# Editing a nanobody against a CesT family chaperone

The binder covers the face of a helix near the target's C terminus, along with parts of an N-terminal helix, nearby strands and a short loop. The target is a CesT family type III secretion system chaperone from Lacisediminimonas, and the binder is a 113-residue nanobody.

Target sequence: MSWIEQSIKQFGRSVGISSLAFDGDGALRLGTGSGGTIELHHQHELSPPALLIIVSELVGFNRAARLRAALRLADFRQQAVSPLHVALDGDQLVLATRMDERAFSHPALESVLDQLDRLHLHIAERG

Starting nanobody: QVQLVESGGGLVQPGRSLRLSCAASGYTIRLNAMAWYRQAPGKQRELVASIYRFGITDYADSVKGRFTISRDNGKNTVYLQMNSLKPEDTAVYYCNVPGSNYWGQGTQVTVSS

Modelled complex:
Amino acid sequence: MSWIEQSIKQFGRSVGISSLAFDGDGALRLGTGSGGTIELHHQHELSPPALLIIVSELVGFNRAARLRAALRLADFRQQAVSPLHVALDGDQLVLATRMDERAFSHPALESVLDQLDRLHLHIAERG
Amino acid sequence: QVQLVESGGGLVQPGRSLRLSCAASGYTIRLNAMAWYRQAPGKQRELVASIYRFGITDYADSVKGRFTISRDNGKNTVYLQMNSLKPEDTAVYYCNVPGSNYWGQGTQVTVSS
């Protein structure tokens, strides 16, 4: 079992999901119960291989202000989470980053997820 | 129906402690960020503390080292431990699901001799 598969098993235990695994396309998705989602995409065919980590949150109000705030963060905060990708997908504000496969671990994944959460809060605070 | 119910506020002397609770129903806090805000009379509501899904926390500079946010996912409850209280901490304290309109009614904290 690879360290990536071990890390995903550990992550699954920490969020209470015993069978968490990548699908046949190298994707993993889970809902947060609040209309948001966490997605991982294992892009082992890239050079270097990477994990795309995505946190999406429902944005039911102040959409234009929130998008503006998110785009400002992408311009000014790239060193805090780098790279930072921002998109609006329907009613979801999508924040994503990429992690080198060699840096991936259960603690590293949780840290990135919390950093993306922090960015979502910052955006909601002034969006 | 999402409900957030704050409790634990009161009148205390400076230097004392209080522990606030925010019980959530109709909403699962396990995989979500949660935050405490406060609003003093005539002031804007300000973010006091936040806790993210895996335990990273942030604090306003005015409360760092004195306040601690925590969560109990099994009880679906978020806490704010407030130590070394100062008169400047007097406010109504609210918990909130960040990014939402879900706010509790708040709990009054008054720090006065």
């Amino acid at each position: 079992m690879s360290w990536i598969e071990q890390s995903i098993k550990q992550f699954g235990r920490s969020v209470g999901i015993s069978s968490l695994a990548f699908d046949g396309d190298g994707a993993l998705r889970l809902g947060t119960g609040s209309g948001g989602t966490i997605e991982l995409h294992h892009q082992h065919e890239l050079s270097p291989p990477a994990l795309l980590i995505i946190v999406s949150e429902l944005v039911g109000f102040n959409r234009a202000a929130r998008l503006r705030a998110a785009l400002r963060l992408a311009d000014f905060r790239q060193q805090a989470v780098s790279p930072l990708h921002v998109a609006l997908d329907g009613d979801q504000l999508v924040l994503a980053t990429r992690m080198d496969e060699r840096a991936f671990s259960h603690p590293a994944l949780e840290s990135v997820l919390d950093q993306l959460d922090r960015l979502h809060l910052h955006i909601a605070e002034r969006g | 129906q999402v409900q957030l119910v704050e409790s634990g506020g009161g009148l205390v002397q400076p230097g004392r402690s209080l522990r606030l609770s925010c019980a959530a129903s109709g909403y699962t806090i396990r995989l979500n960020a949660m935050a405490w805000y406060r609003q003093a009379p005539g002031k804007q509501r300000e973010l006091v503390a936040s806790i993210y899904r895996f335990g990273i926390t942030d604090y306003a500079d005015s409360v760092k080292g004195r306040f601690t946010i925590s969560r109990d996912n099994g009880k679906n409850t978020v806490y704010l431990q407030m130590n070394s209280l100062k008169p400047e901490d007097t406010a109504v304290y609210y918990c909130n699901v960040p990014g939402s309109n879900y706010w509790g009614q708040g709990t009054q904290v008054t720090v006065s001799s």

Numbering is sequential along each chain, without an antibody scheme. Every structure and binding effect here, however plausible, is computed rather than measured. Each variant is built on and compared with the template, the best design so far. Edited positions belong to the binder, and the residues they contact belong to the target.

## CDR2 and its neighbouring loops

Variant 1 changes S to I at position 50 and F to L at position 54. S50 grazes the target's L121, while F54 packs against F11, V15, E110, L113 and D114. Affinity is estimated to be far lower than the template's. No reliable pose emerges; leucine may underfill the ring's site, though either edit could be responsible.

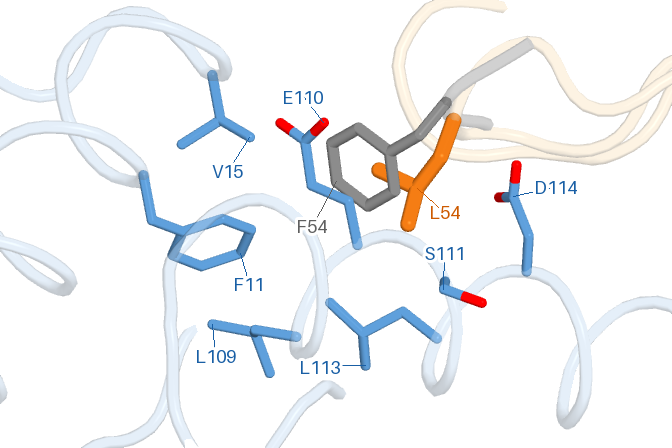
Position 54, F to L, overlaid on the template's pose near target F11, V15 and L113, with the old side chain gray, the new one orange and target residues blue. Here and below, any dashes link polar atoms that lie close in one sampled model; some don't hold up in repeat predictions, and the text doesn't count them.

Variant 2 changes R to K at position 53, D to E at 58, G to I at 99 and S to D at 100. R53 forms salt bridges with the target's E57 and D117, and D58 forms one with R118. G99's backbone hydrogen-bonds to R66, and S100 has no stable contact. Given these edits, the model expects greatly diminished binding. The nanobody docks differently, with K53 reaching the target's E110 and E58 losing the bridge, so individual effects are obscured.

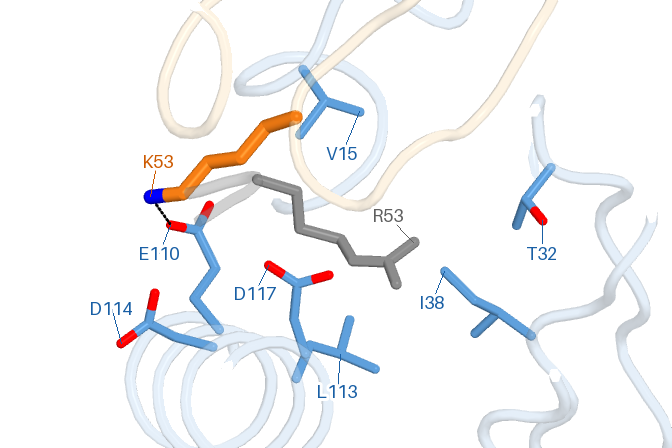
Position 53, R to K, with target E110, D114 and D117.

Variant 3 changes N to H at position 32 and D to E at 58. N32 hydrogen-bonds to the target's S34 and T32 backbone; D58 pairs with R118. This variant should bind less avidly than the template. H32 loses the S34 bond, E58 trades its salt bridge for a hydrogen bond to H122, and the binder's G99 releases R66. These polar losses may add up.

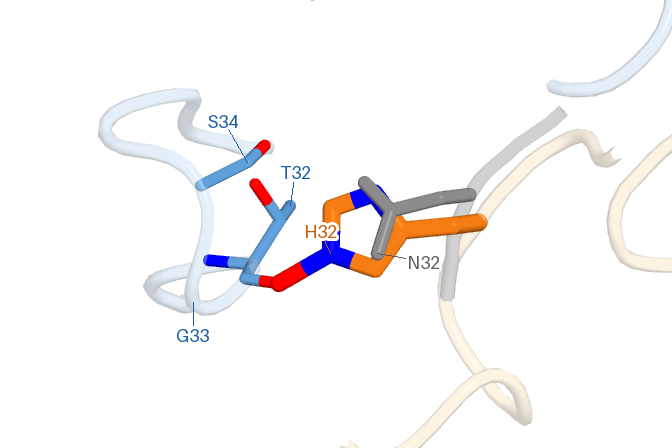
Position 32, N to H, with target T32, G33 and S34.

Variant 4 changes Y to N at position 52 and R to K at 53. Y52 lies across the target's D114, D117, R118 and L121, beside R53's salt bridges. Model output: severely impaired binding. No pose is dependable. Since lysine keeps the charge, the lost ring is the likelier cause.

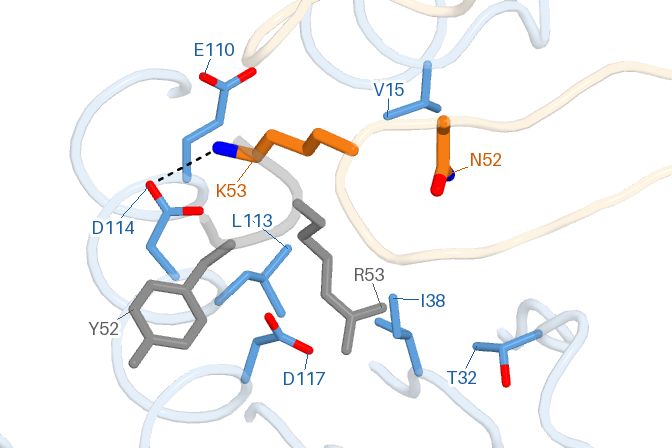
Position 52, Y to N, and position 53, R to K, with target I38, D114 and D117.

Variant 5 changes Y to D at position 52, on the target helix, and S to E at 100, which lacks a stable partner. With these edits, predicted binding appears sharply diminished. The pose is again unresolved. A carboxylate beside the target's D114 and D117 would plausibly be repelled.

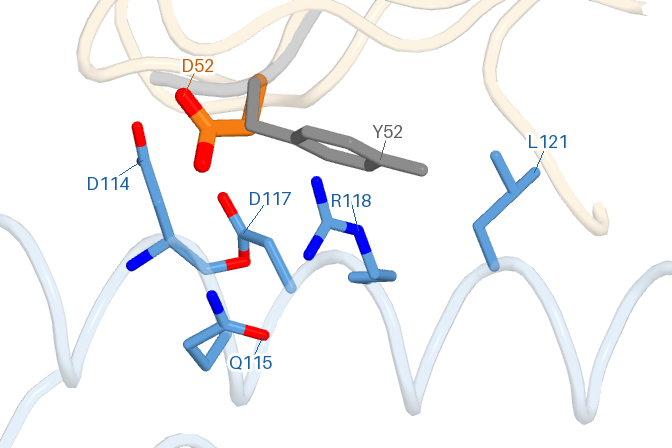
Position 52, Y to D, overlaid on the template's pose near target D114, D117 and R118.

Variant 6 changes L to F at position 31, R to D at 53, I to S at 56 and G to S at 99. L31 touches the target's V15 and T32, R53 pairs with E57 and D117, I56 contacts D114, and G99 bonds to R66. Checked in silico, this looks like a major downgrade. No convincing pose forms, and the charge reversal facing two acids is the leading suspect.

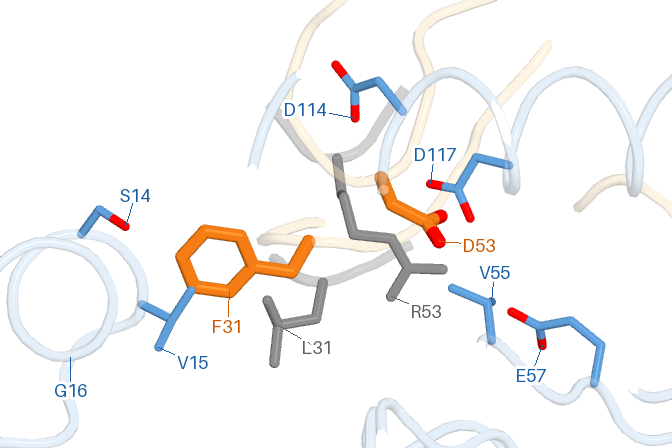
Position 53, R to D, and position 31, L to F, overlaid on the template's pose near target V15, E57 and D117.

Variant 7 changes R to K at position 30, which brushes the target's V15, and Y to T at 52, on the helix. Affinity is estimated to be close to the template's, and the template stays. K30 rests on V15, while T52 hydrogen-bonds to D114 and still touches D117 and R118. The binder's A33 and S50 gain helix contacts, perhaps compensating for the ring.

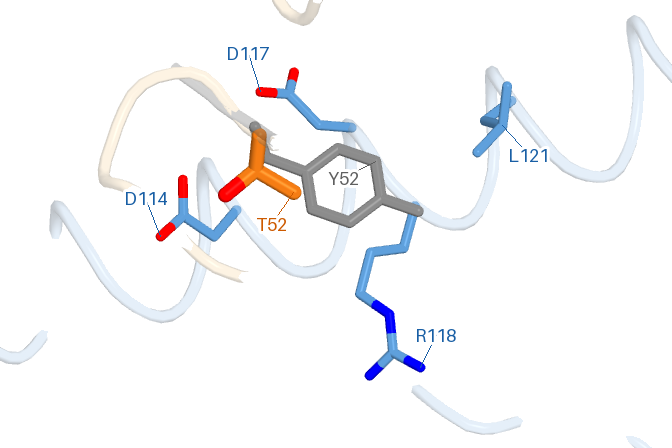
Position 52, Y to T, with target D114, D117, R118 and L121.

## The CDR1 and CDR3 flanks

Variant 8 changes Y to V at position 27 and G to Y at 99. Y27 rests on the target's S34, and G99 offers only its backbone bond to R66. Given this pair, the model expects improved binding, and it becomes the template. V27 touches G33. Y99 packs against E57, H120 and L121 and hydrogen-bonds to D117, probably covering surface that glycine leaves bare, although neither edit is tested alone.

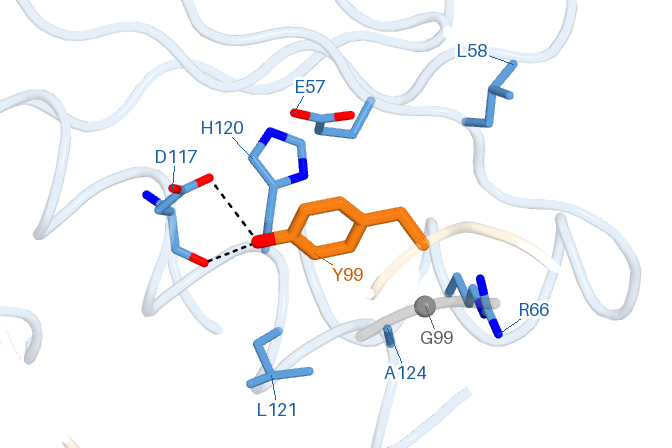
Position 99, G to Y, with target E57, D117, H120 and L121.

Variant 9 changes S to T at position 50, at the edge of the target's L121, and Y to A at 52, on the helix. This variant should bind far less avidly than the template. T50 reaches L121, but A52 touches only D114 and D117. Alanine supplies neither tyrosine's breadth nor threonine's hydrogen bond, which may explain the drop.

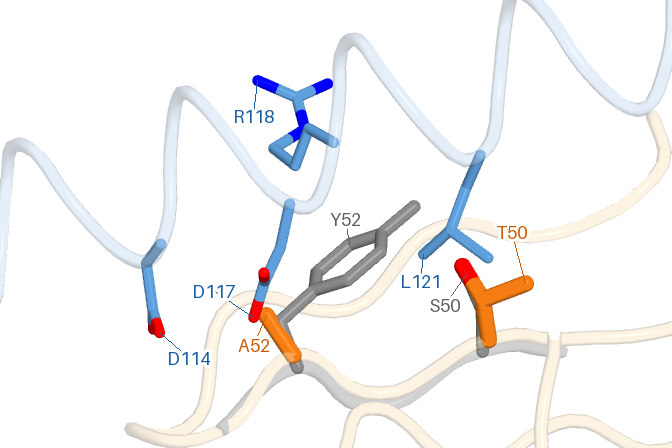
Position 52, Y to A, and position 50, S to T, with target D114, D117 and L121.

Variant 10 changes T to F at position 28, which has no stable contact, and R to K at 53, which packs against the target's I38 and pairs with E57 and D117. Model output: improved binding, so both edits carry forward. K53 keeps arginine's contacts and F28 makes no lasting ones, leaving the gain unexplained. Lysine alone seems unlikely to account for the results of variants 2 and 4.

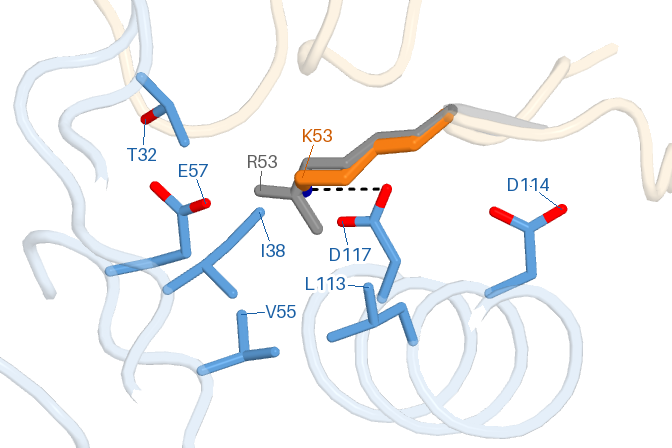
Position 53, R to K, with target I38, E57 and D117.

Variant 11 changes R to V at position 30, I to G at 56, Y to F at 99 and N to D at 101. R30 touches the target's V15 and I56 contacts D114. Y99 packs around H120 and hydrogen-bonds to D117, while N101 has no stable partner. With these edits, predicted binding appears enhanced, and all four enter the template. V30 stays on V15, G56 keeps a backbone bond to D114, and D101 remains free. F99 retains E57, H120 and L121 without hydrogen bonds. The hydroxyl seems dispensable, but the contacts do not explain the gain.

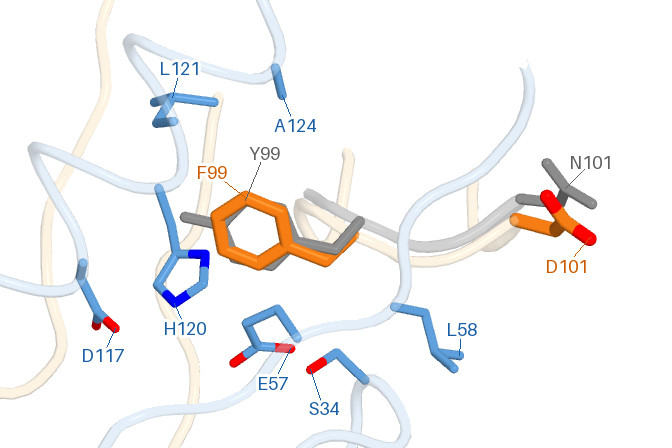
Position 99, Y to F, and position 101, N to D, with target E57, H120 and L121.

## Around the aromatic contacts

Variant 12 changes A to V at position 33, which grazes the target's D117, and Y to R at 52, on the helix. Checked in silico, this looks like a large downgrade. V33 packs against D117 and L121. R52 gains a salt bridge with D114 but sits near the target's R118; repulsion there, or crowding by valine, may outweigh it.

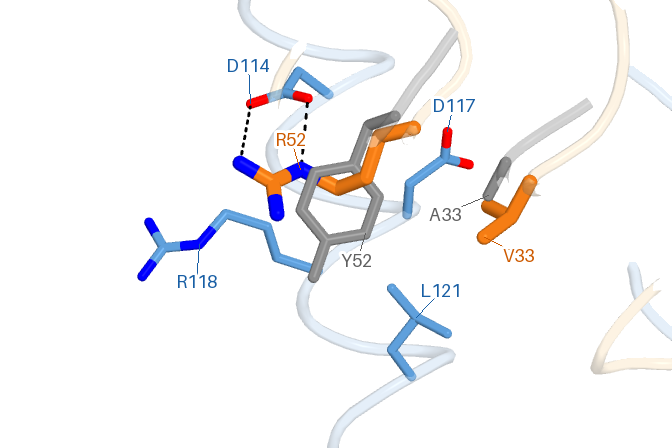
Position 52, Y to R, and position 33, A to V, with target D114, D117, R118 and L121.

Variant 13 changes F to Y at position 54, in the site lined by the target's F11, V15 and L113, and D to E at 58, opposite R118. Affinity is estimated to be much lower than the template's. Y54 hydrogen-bonds to S14 but loses V15, while E58 keeps the salt bridge and adds H122. The hydroxyl may unseat the ring, though E58 also appears in two earlier variants predicted to bind worse.

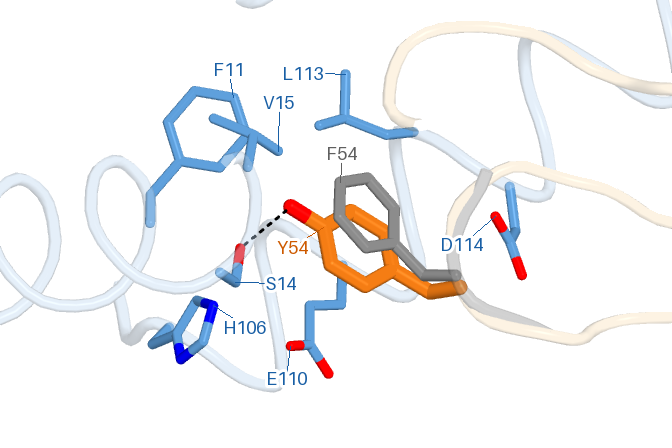
Position 54, F to Y, with target F11, S14, V15 and L113.

Variant 14 changes V to L at position 30, on the target's V15, and F to N at 99, against E57, H120 and L121. Given these edits, the model expects essentially unaltered binding, and neither is kept. L30 holds V15. N99 gives up H120 and L121 but hydrogen-bonds to R66, possibly an even trade.

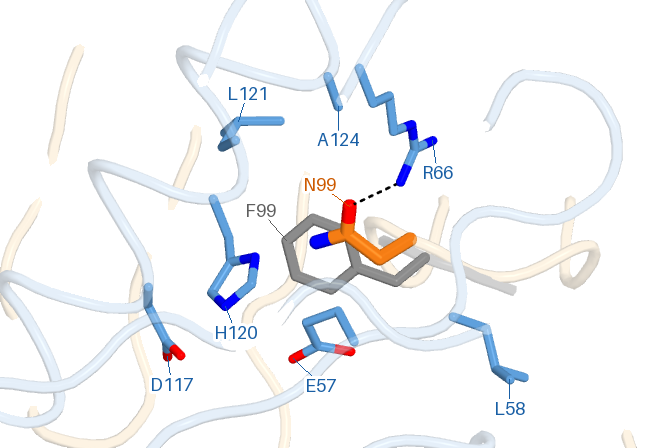
Position 99, F to N, with target E57, R66 and H120.

Variant 15 changes T to I at position 57, whose backbone bonds to the target's R118, and F to I at 99, beside H120. This variant should bind much less avidly than the template. I99 keeps the ring's partners, but I57 loses the backbone bond, and the binder's V27 and N32 leave the target's G33. Those losses may matter, as may isoleucine's branched shape.

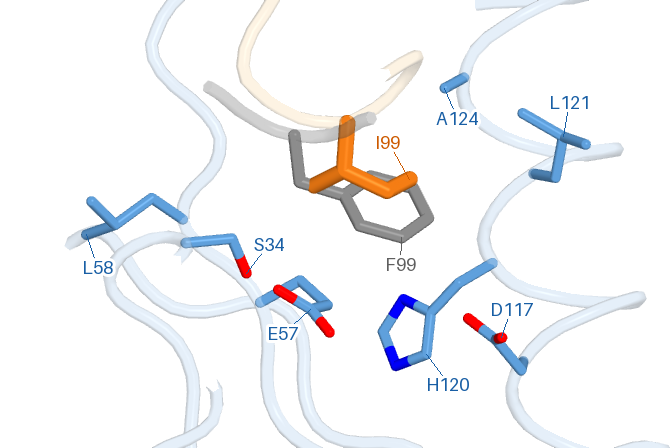
Position 99, F to I, with target E57, H120 and L121.

Variant 16 changes V to I at position 30, on the target's V15, and F to R at 99, against E57, H120 and L121. Model output: impaired binding. I30 keeps V15. R99 bonds to the backbones of L58 and H120, but loses L121 and approaches the target's R66, where like charges probably repel.

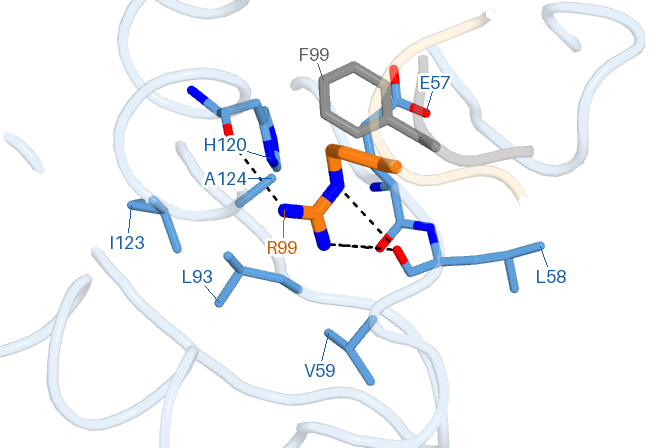
Position 99, F to R, with target E57, L58 and H120.

## The CDR2 turn and the helix's charges

Variant 17 changes G to N at position 55, whose backbone bonds to the target's D114, and D to W at 58, the partner of R118. With these edits, predicted binding appears about unchanged, so the template stands. N55 keeps the backbone bond, while W58 only skims E125. The R118 bridge seems expendable here, perhaps offset by the binder's K53 regaining the target's E57.

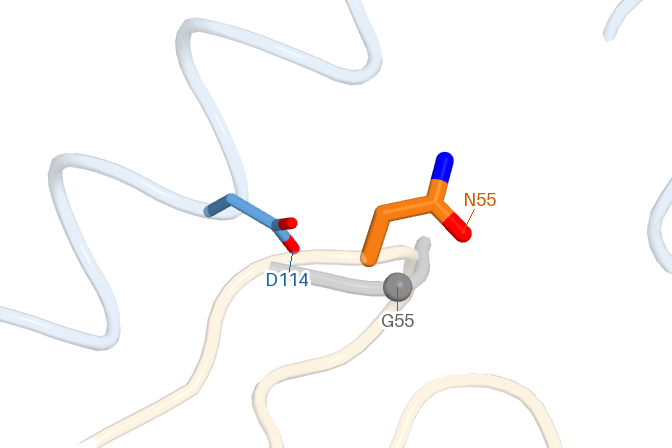
Position 55, G to N, with target D114.

Variant 18 changes G to Q at position 55, beside the target's D114, and P to R at 98, which brushes S34 and L121. Checked in silico, this looks like a downgrade. Q55 keeps the backbone bond, and R98 packs against L121 and pairs with E125. The binder's Y37 and D58 lose some packing, but the contacts give no clear cause; removing proline may loosen the loop.

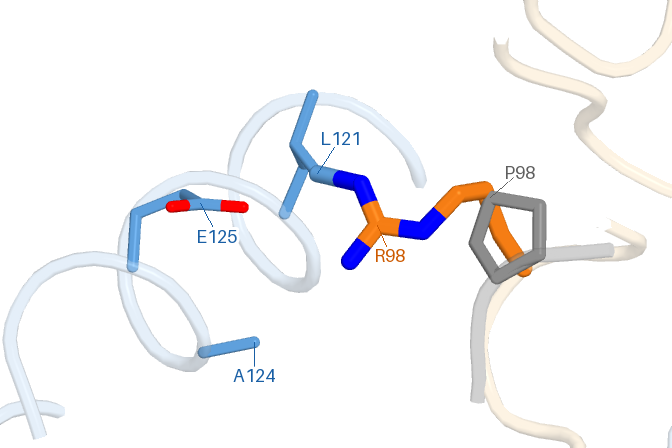
Position 98, P to R, with target L121, A124 and E125.

## What this surface favors

The best design is variant 11, with a confidently modelled interface and much stronger predicted binding than the start. It carries V27, F28, V30, K53, G56, F99 and D101.

Final nanobody: QVQLVESGGGLVQPGRSLRLSCAASGVFIVLNAMAWYRQAPGKQRELVASIYKFGGTDYADSVKGRFTISRDNGKNTVYLQMNSLKPEDTAVYYCNVPFSDYWGQGTQVTVSS

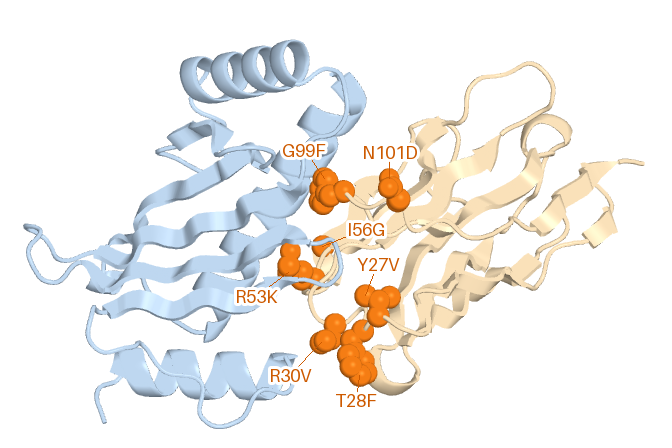
The final complex, with the target pale blue, the binder pale orange and side chains that differ from the start as orange spheres.

The predictions favor a binder anchored by CDR2. They favor phenylalanine at position 54 against the target's F11, V15 and L113, and lysine or arginine at 53 facing D117. At 52 they favor tyrosine across the helix, with threonine tolerated in one pairing. The backbone of positions 53 to 56 bonds to the target's D114, and that of T57 to R118.

On the flanks, the predictions favor an aromatic ring at 99 against the target's E57, H120 and L121, though asparagine is tolerated. The binder's V30 and L31 cover the target's V15, its N32 bonds to the G33–S34 loop, and its Y37 bonds to E125.

The predictions disfavor variants with a charge, alanine or asparagine at 52, an acid at 53, leucine or tyrosine at 54, glutamate at 58, or isoleucine or arginine at 99. Every variant combines edits, so these preferences remain inferences, and an added salt bridge does not by itself improve predicted binding.